Student: The target is a DUF1830 domain-containing protein from Cyanophyceae.

Target sequence: MNSLSSQASPKNLCCYVNSTRHIQIARIIDVPNWYFERVVFPGERLMFEAPLEAHLEIHTGSMASAILMDTIPCERLRVRSSVSAASL

Starting minibinder: GIEITEEDLKKLMRKYKRKFKRLWRYLVKRAKELGLDLEEYKDDIIVYIIYQLLKEEIPNPREAYRVALNALENMDIDEFWEFVKEEAEEEQ

Every structure and binding effect discussed here is computed, not measured.

What happens with binder mutations aspartate 44 to glutamate and glutamate 73 to arginine?

Tutor: The design ranks about the same, so the starting sequence remains our baseline. The longer Glu44 keeps hydrogen bonds to target His22 and the Ile23 backbone, loses those to Thr60 and Gly61, and touches Ser62. Arg73 gives up Glu73's contact with target Met63.

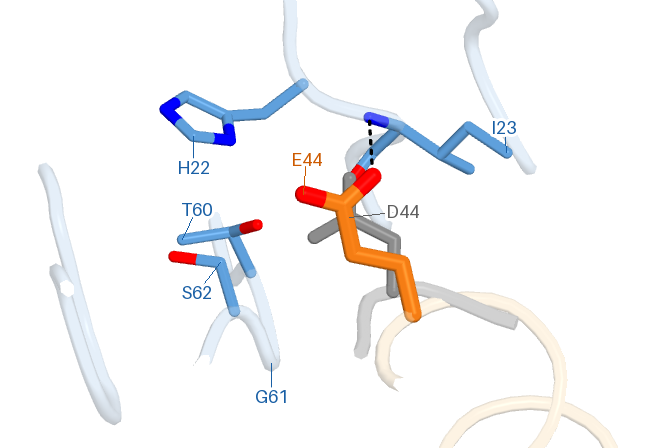
Aspartate 44 to glutamate near target His22, Ile23 and Thr60, with the old side chain gray, the new one orange and target residues blue. Each close-up shows one of several predicted models, with close polar atoms joined by dashes; the text counts only contacts that most of the models share.

Student: What about tyrosine 51 to glutamate with isoleucine 77 to tryptophan?

Tutor: That ranks lower. Tyr51 lies against target Ile25 and hydrogen-bonds to Arg27 and Glu37. Glutamate forms a salt bridge with Arg27, but loses the ring's packing and brings negative charge near Glu37, plausibly a poor trade. Trp77 only grazes target Met63.

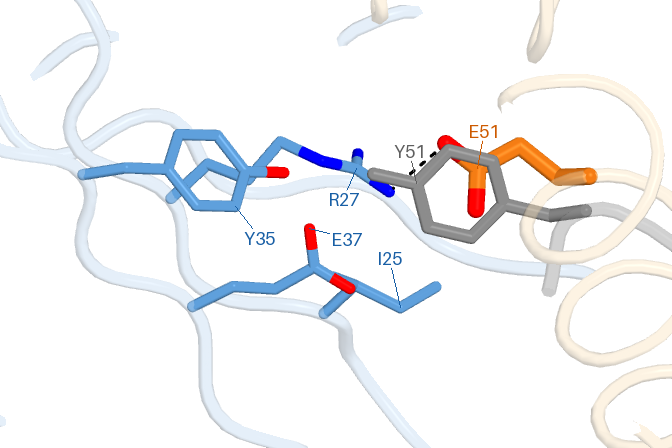
Tyrosine 51 to glutamate beside target Ile25, Arg27 and Glu37.

Student: And proline 61 to valine with tyrosine 65 to threonine?

Tutor: The modelled interaction gets weaker. Position 61 exchanges target Arg27 and Tyr35 for Ile29. Thr65 hydrogen-bonds to target Arg27, but lacks tyrosine's packing against Ile25 and His59 and its bond to the Thr60 backbone. This design doesn't separate the two mutations' effects.

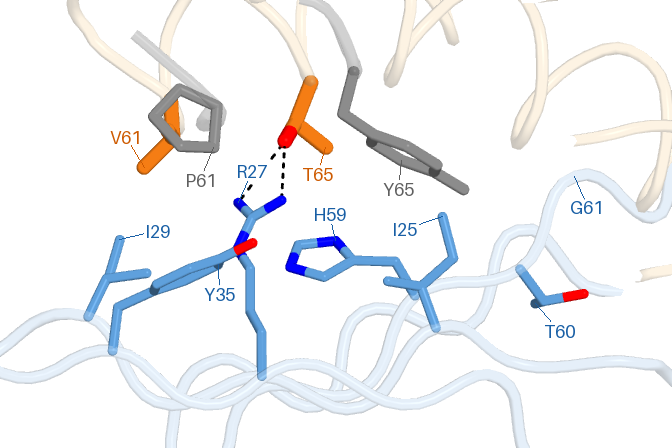
Proline 61 to valine and tyrosine 65 to threonine, with target Ile25, Arg27, Ile29, Tyr35 and His59.

Student: How do leucine 27 to lysine and leucine 34 to proline fare?

Tutor: They are predicted to be very harmful, and the binder can no longer be placed reliably. Both leucines rest against target Phe41 in the baseline. Lysine adds charge to that hydrophobic cluster, while proline tends to disrupt helices, so either could be responsible.

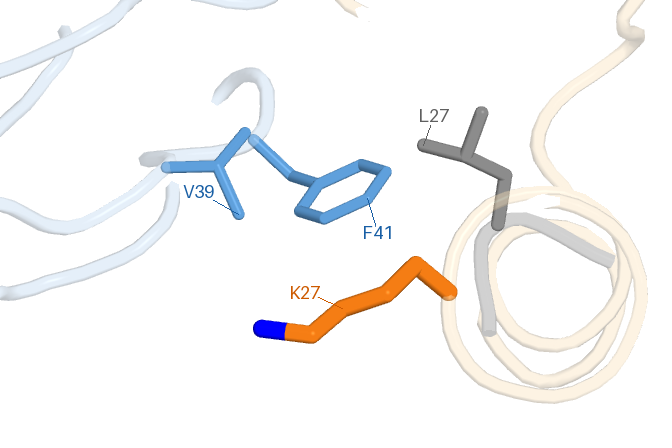
Leucine 27 to lysine, overlaid on the baseline pose near target Val39 and Phe41.

Student: What about arginine 30 to lysine with tyrosine 51 to phenylalanine?

Tutor: The design ranks far lower, with no dependable binding arrangement. In the baseline, Arg30 touches target Phe41 and forms a salt bridge with target Glu44. Lysine keeps the charge but changes reach and shape. Phenylalanine lacks the hydroxyl that links Tyr51 to target Arg27 and Glu37. Precise polar geometry may matter at either site.

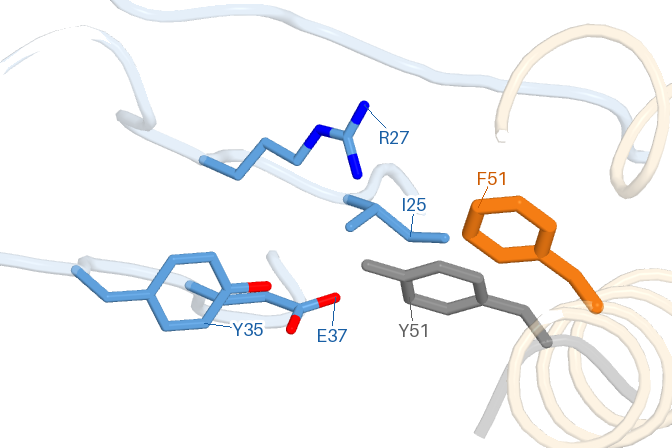
Tyrosine 51 to phenylalanine near target Ile25, Arg27 and Glu37.

Student: And tyrosine 41 to asparagine with tyrosine 65 to phenylalanine?

Tutor: This design is predicted to bind more weakly. The smaller Asn41 still reaches target Ile23 but loses Pro42. Phe65 keeps the ring against target Ile25 and His59, without the hydrogen bond to Thr60's backbone. Either loss could contribute, as could packing lost elsewhere.

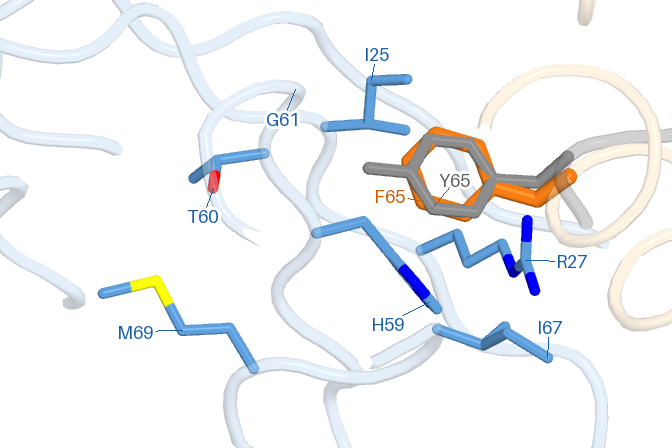
Tyrosine 65 to phenylalanine beside target Ile25, His59 and Thr60.

Student: What does arginine 30 to glutamate do alongside aspartate 44 to glutamate?

Tutor: The pair is predicted to be harmful. Glu30 still touches target Phe41, but the salt bridge with the target's Glu44 becomes a meeting of like charges. The binder's own Glu44 behaves as in the first design, where it is tolerated, so the charge reversal is the likelier cause.

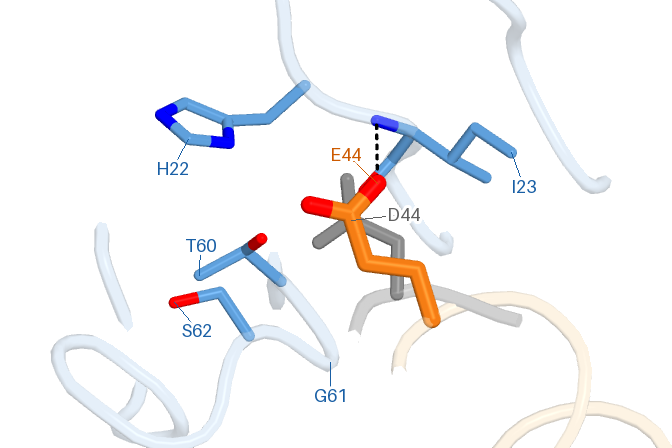
Binder aspartate 44 to glutamate, with target His22, Ile23 and Ser62.

Student: How about proline 61 to glutamine and leucine 69 to threonine?

Tutor: The design ranks much lower, and its placement is too uncertain to read contacts from. In the baseline, Pro61 sits against target Arg27 and Tyr35, whereas Leu69 only brushes Thr60 and Gly61. Both designs replacing the compact, rigid proline rank lower, which suggests it matters, though neither isolates it.

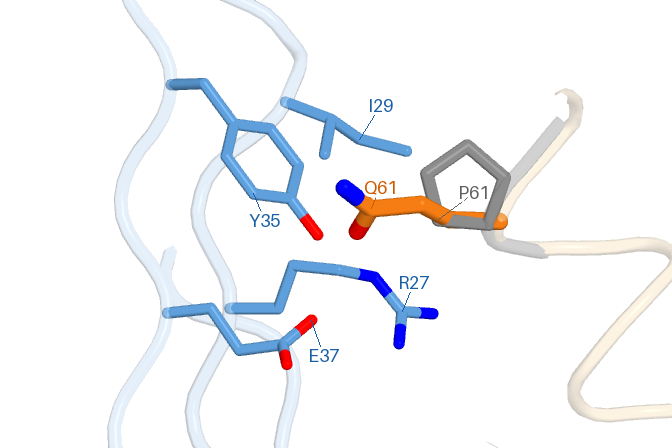
Proline 61 to glutamine, overlaid on the baseline pose near target Arg27, Ile29 and Tyr35.

Student: And arginine 30 to tyrosine with tyrosine 65 to asparagine?

Tutor: The modelled interaction gets much weaker, and no trustworthy complex emerges. Tyrosine cannot reproduce Arg30's salt bridge with target Glu44, and asparagine has no ring to lay against target Ile25 and His59. Every replacement of Arg30 accompanies a drop, always with a second mutation present.

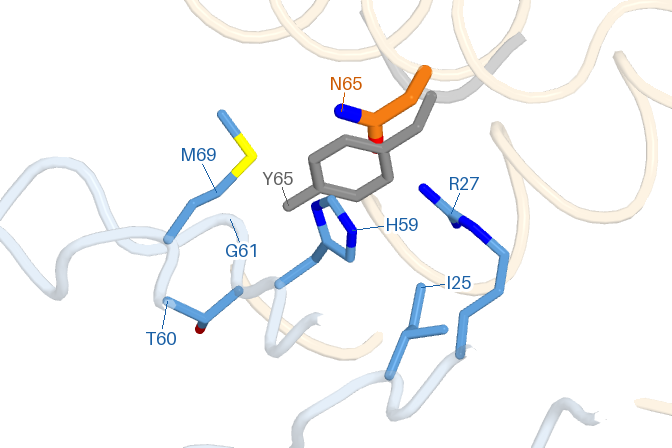
Tyrosine 65 to asparagine, overlaid on the baseline pose near target Ile25, His59 and Thr60.

Student: What about tyrosine 26 to phenylalanine with leucine 69 to arginine?

Tutor: This design ranks higher and becomes the baseline, carrying both mutations forward. Phe26 keeps target Val39 and adds Phe41, suiting that hydrophobic patch. Where leucine hardly reaches the target loop, Arg69 hydrogen-bonds to the backbone of Thr60, Gly61 and Ser62; arginine's length and donor groups suit backbone carbonyls. Binder Asp44 loses its bond to Thr60, while Pro61's backbone gains one to target Arg27. Either mutation could supply the benefit.

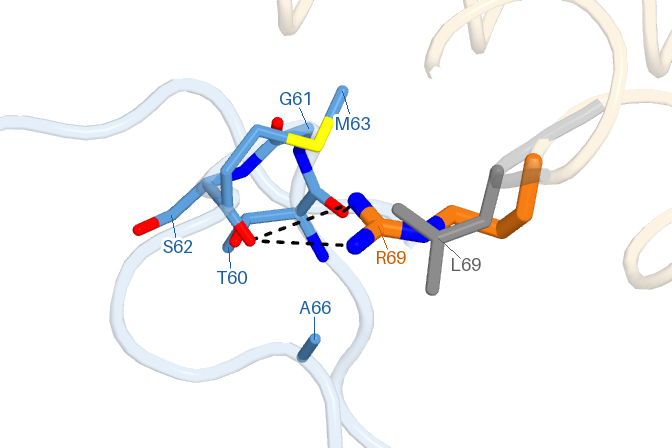
Leucine 69 to arginine beside target Thr60, Gly61 and Ser62.

Student: How do alanine 31 to leucine and glutamate 73 to arginine compare with that?

Tutor: They are predicted to be harmless, but bring no clear gain and aren't kept. The larger Leu31 packs against target Phe41, which alanine scarcely reaches, but binder Leu36 loses that contact, perhaps cancelling the benefit. Arg73 touches target Met63, as glutamate does.

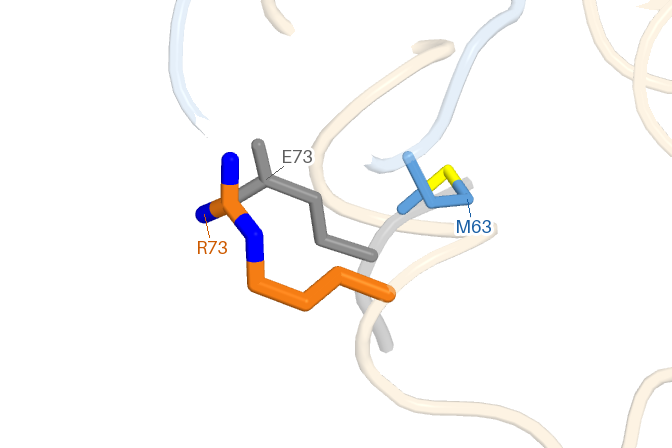
Glutamate 73 to arginine next to target Met63.

Student: And isoleucine 45 to histidine with leucine 72 to arginine?

Tutor: The design is predicted to bind far more weakly, with no reliable position on the target. In the baseline, Ile45 meets target Ile23, and Leu72 lies against Gly61 and Met63. Polar or charged replacements probably suit these nonpolar contacts poorly, though their separate costs are unknown.

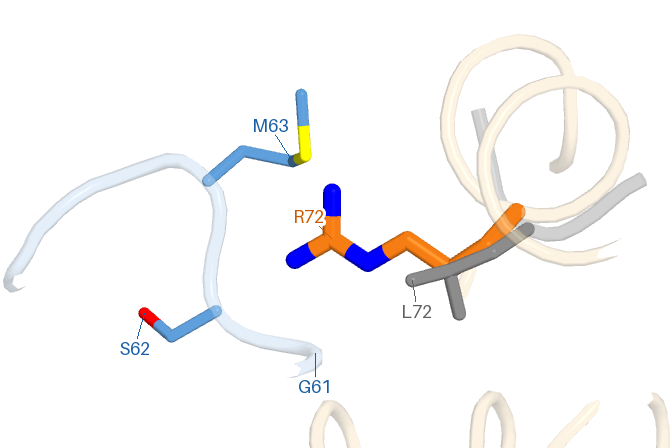
Leucine 72 to arginine near target Gly61, Ser62 and Met63.

Student: What happens with glutamine 52 to asparagine and tyrosine 65 to serine?

Tutor: The ranking hardly moves, and the baseline stays. The shorter Asn52 loses the hydrogen bond to target Glu37. Ser65 gives up tyrosine's contacts with target Ile25, His59 and Thr60, but hydrogen-bonds to Arg27, which may compensate. The ring at 65 appears dispensable in this baseline.

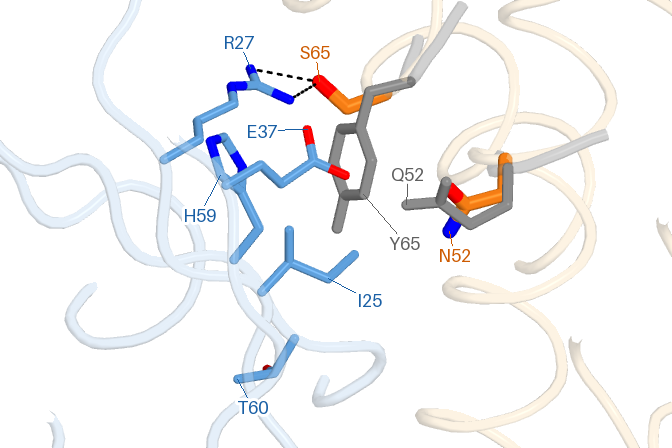
Glutamine 52 to asparagine and tyrosine 65 to serine, with target Arg27, Glu37 and His59.

Student: How about phenylalanine 26 to serine with aspartate 43 to glutamate?

Tutor: The modelled interaction is essentially unchanged, and neither is kept. Ser26 loses the packing against target Val39 and Phe41, while binder Arg30 gains a hydrogen bond to Val39's backbone. Glu43 touches target Gly61, as aspartate does. This tolerance hints, without proving it, that Arg69 matters more than Phe26 in their shared gain.

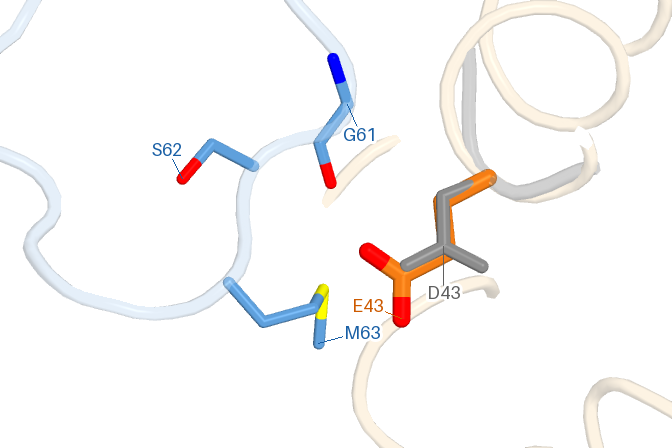
Aspartate 43 to glutamate beside target Gly61, Ser62 and Met63.

Student: And leucine 36 to lysine with tyrosine 65 to tryptophan?

Tutor: That ranks about level with the baseline, which stays as it is. Lys36 keeps target Phe41 but loses Pro42. Trp65 covers target Ile25, His59 and Thr60, hydrogen-bonding to His59 instead of Thr60's backbone. These exchanges seem roughly to balance.

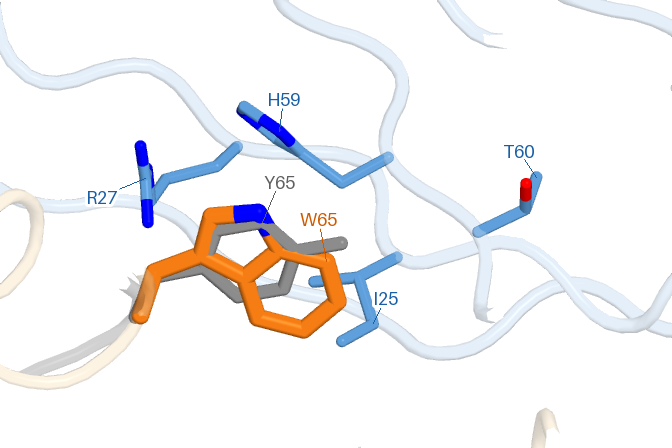
Tyrosine 65 to tryptophan near target Ile25, His59 and Thr60.

Student: What about valine 47 to phenylalanine with tyrosine 65 to threonine?

Tutor: The design is predicted to bind more tightly, and both mutations are kept. Val47 only skims target Thr60 and Gly61, whereas Phe47 packs against both, plus Ile25 and His59. It takes over the surface that Tyr65 vacates, while Thr65 adds a hydrogen bond to target Arg27. Thr65 also appears in a lower-ranking design, with Val61 and without Phe47 or Arg69, so its value may depend on its neighbours.

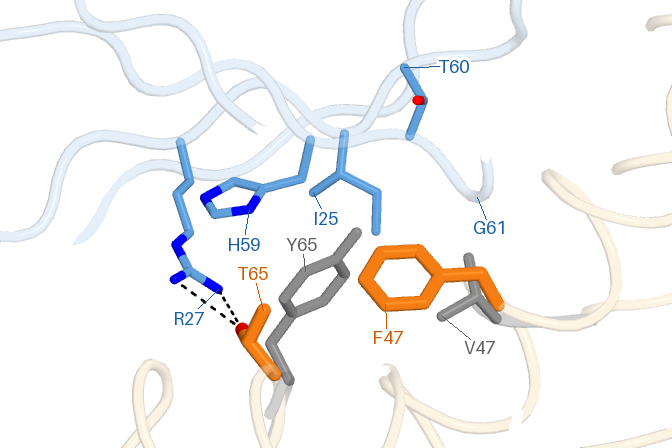
Valine 47 to phenylalanine and tyrosine 65 to threonine, with target Ile25, Arg27, His59, Thr60 and Gly61.

Student: Which design is best overall?

Tutor: That one. It ranks far higher than the start and has a confidently predicted interface. It carries tyrosine 26 to phenylalanine, valine 47 to phenylalanine, tyrosine 65 to threonine and leucine 69 to arginine.

Final sequence: GIEITEEDLKKLMRKYKRKFKRLWRFLVKRAKELGLDLEEYKDDIIFYIIYQLLKEEIPNPREATRVARNALENMDIDEFWEFVKEEAEEEQ

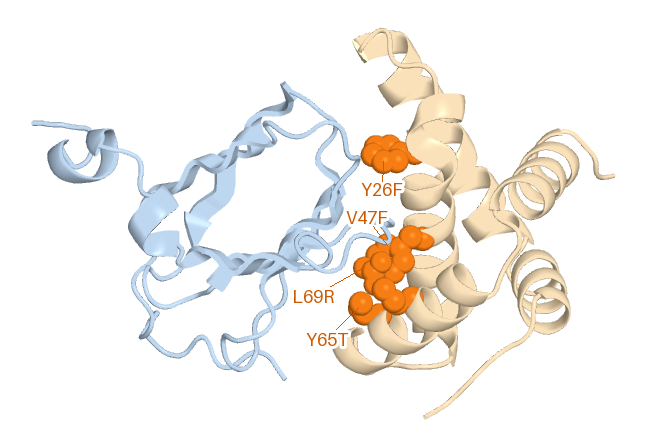
The final complex, with the target pale blue, the binder pale orange and side chains that differ from the start as orange spheres.

Student: So what does this target want from a binder?

Tutor: The mutations come in pairs, so single-position preferences are inferences. Around target Phe41, the predictions favor hydrophobic side chains such as Leu27 and Leu34, plus Arg30 pairing with target Glu44. They also favor nonpolar Ile45 against target Ile23, and Leu72 against target Gly61 and Met63.

Across the target's strands, they favor Tyr51 bridging Arg27 and Glu37, Pro61 beside Tyr35, and an aromatic ring over Ile25 and His59, best supplied by Phe47 with a small hydroxyl side chain at 65 reaching Arg27. At the target's Thr60 loop, they favor a long hydrogen-bond donor such as Arg69.

Binder positions 26, 36, 43, 52 and 73 look more forgiving. The predictions argue against acidic residues facing target Glu37 or Glu44, polar or charged replacements at binder positions 27, 45 and 72, proline at helical position 34, and assuming that similar side chains can stand in for Arg30 and Tyr51.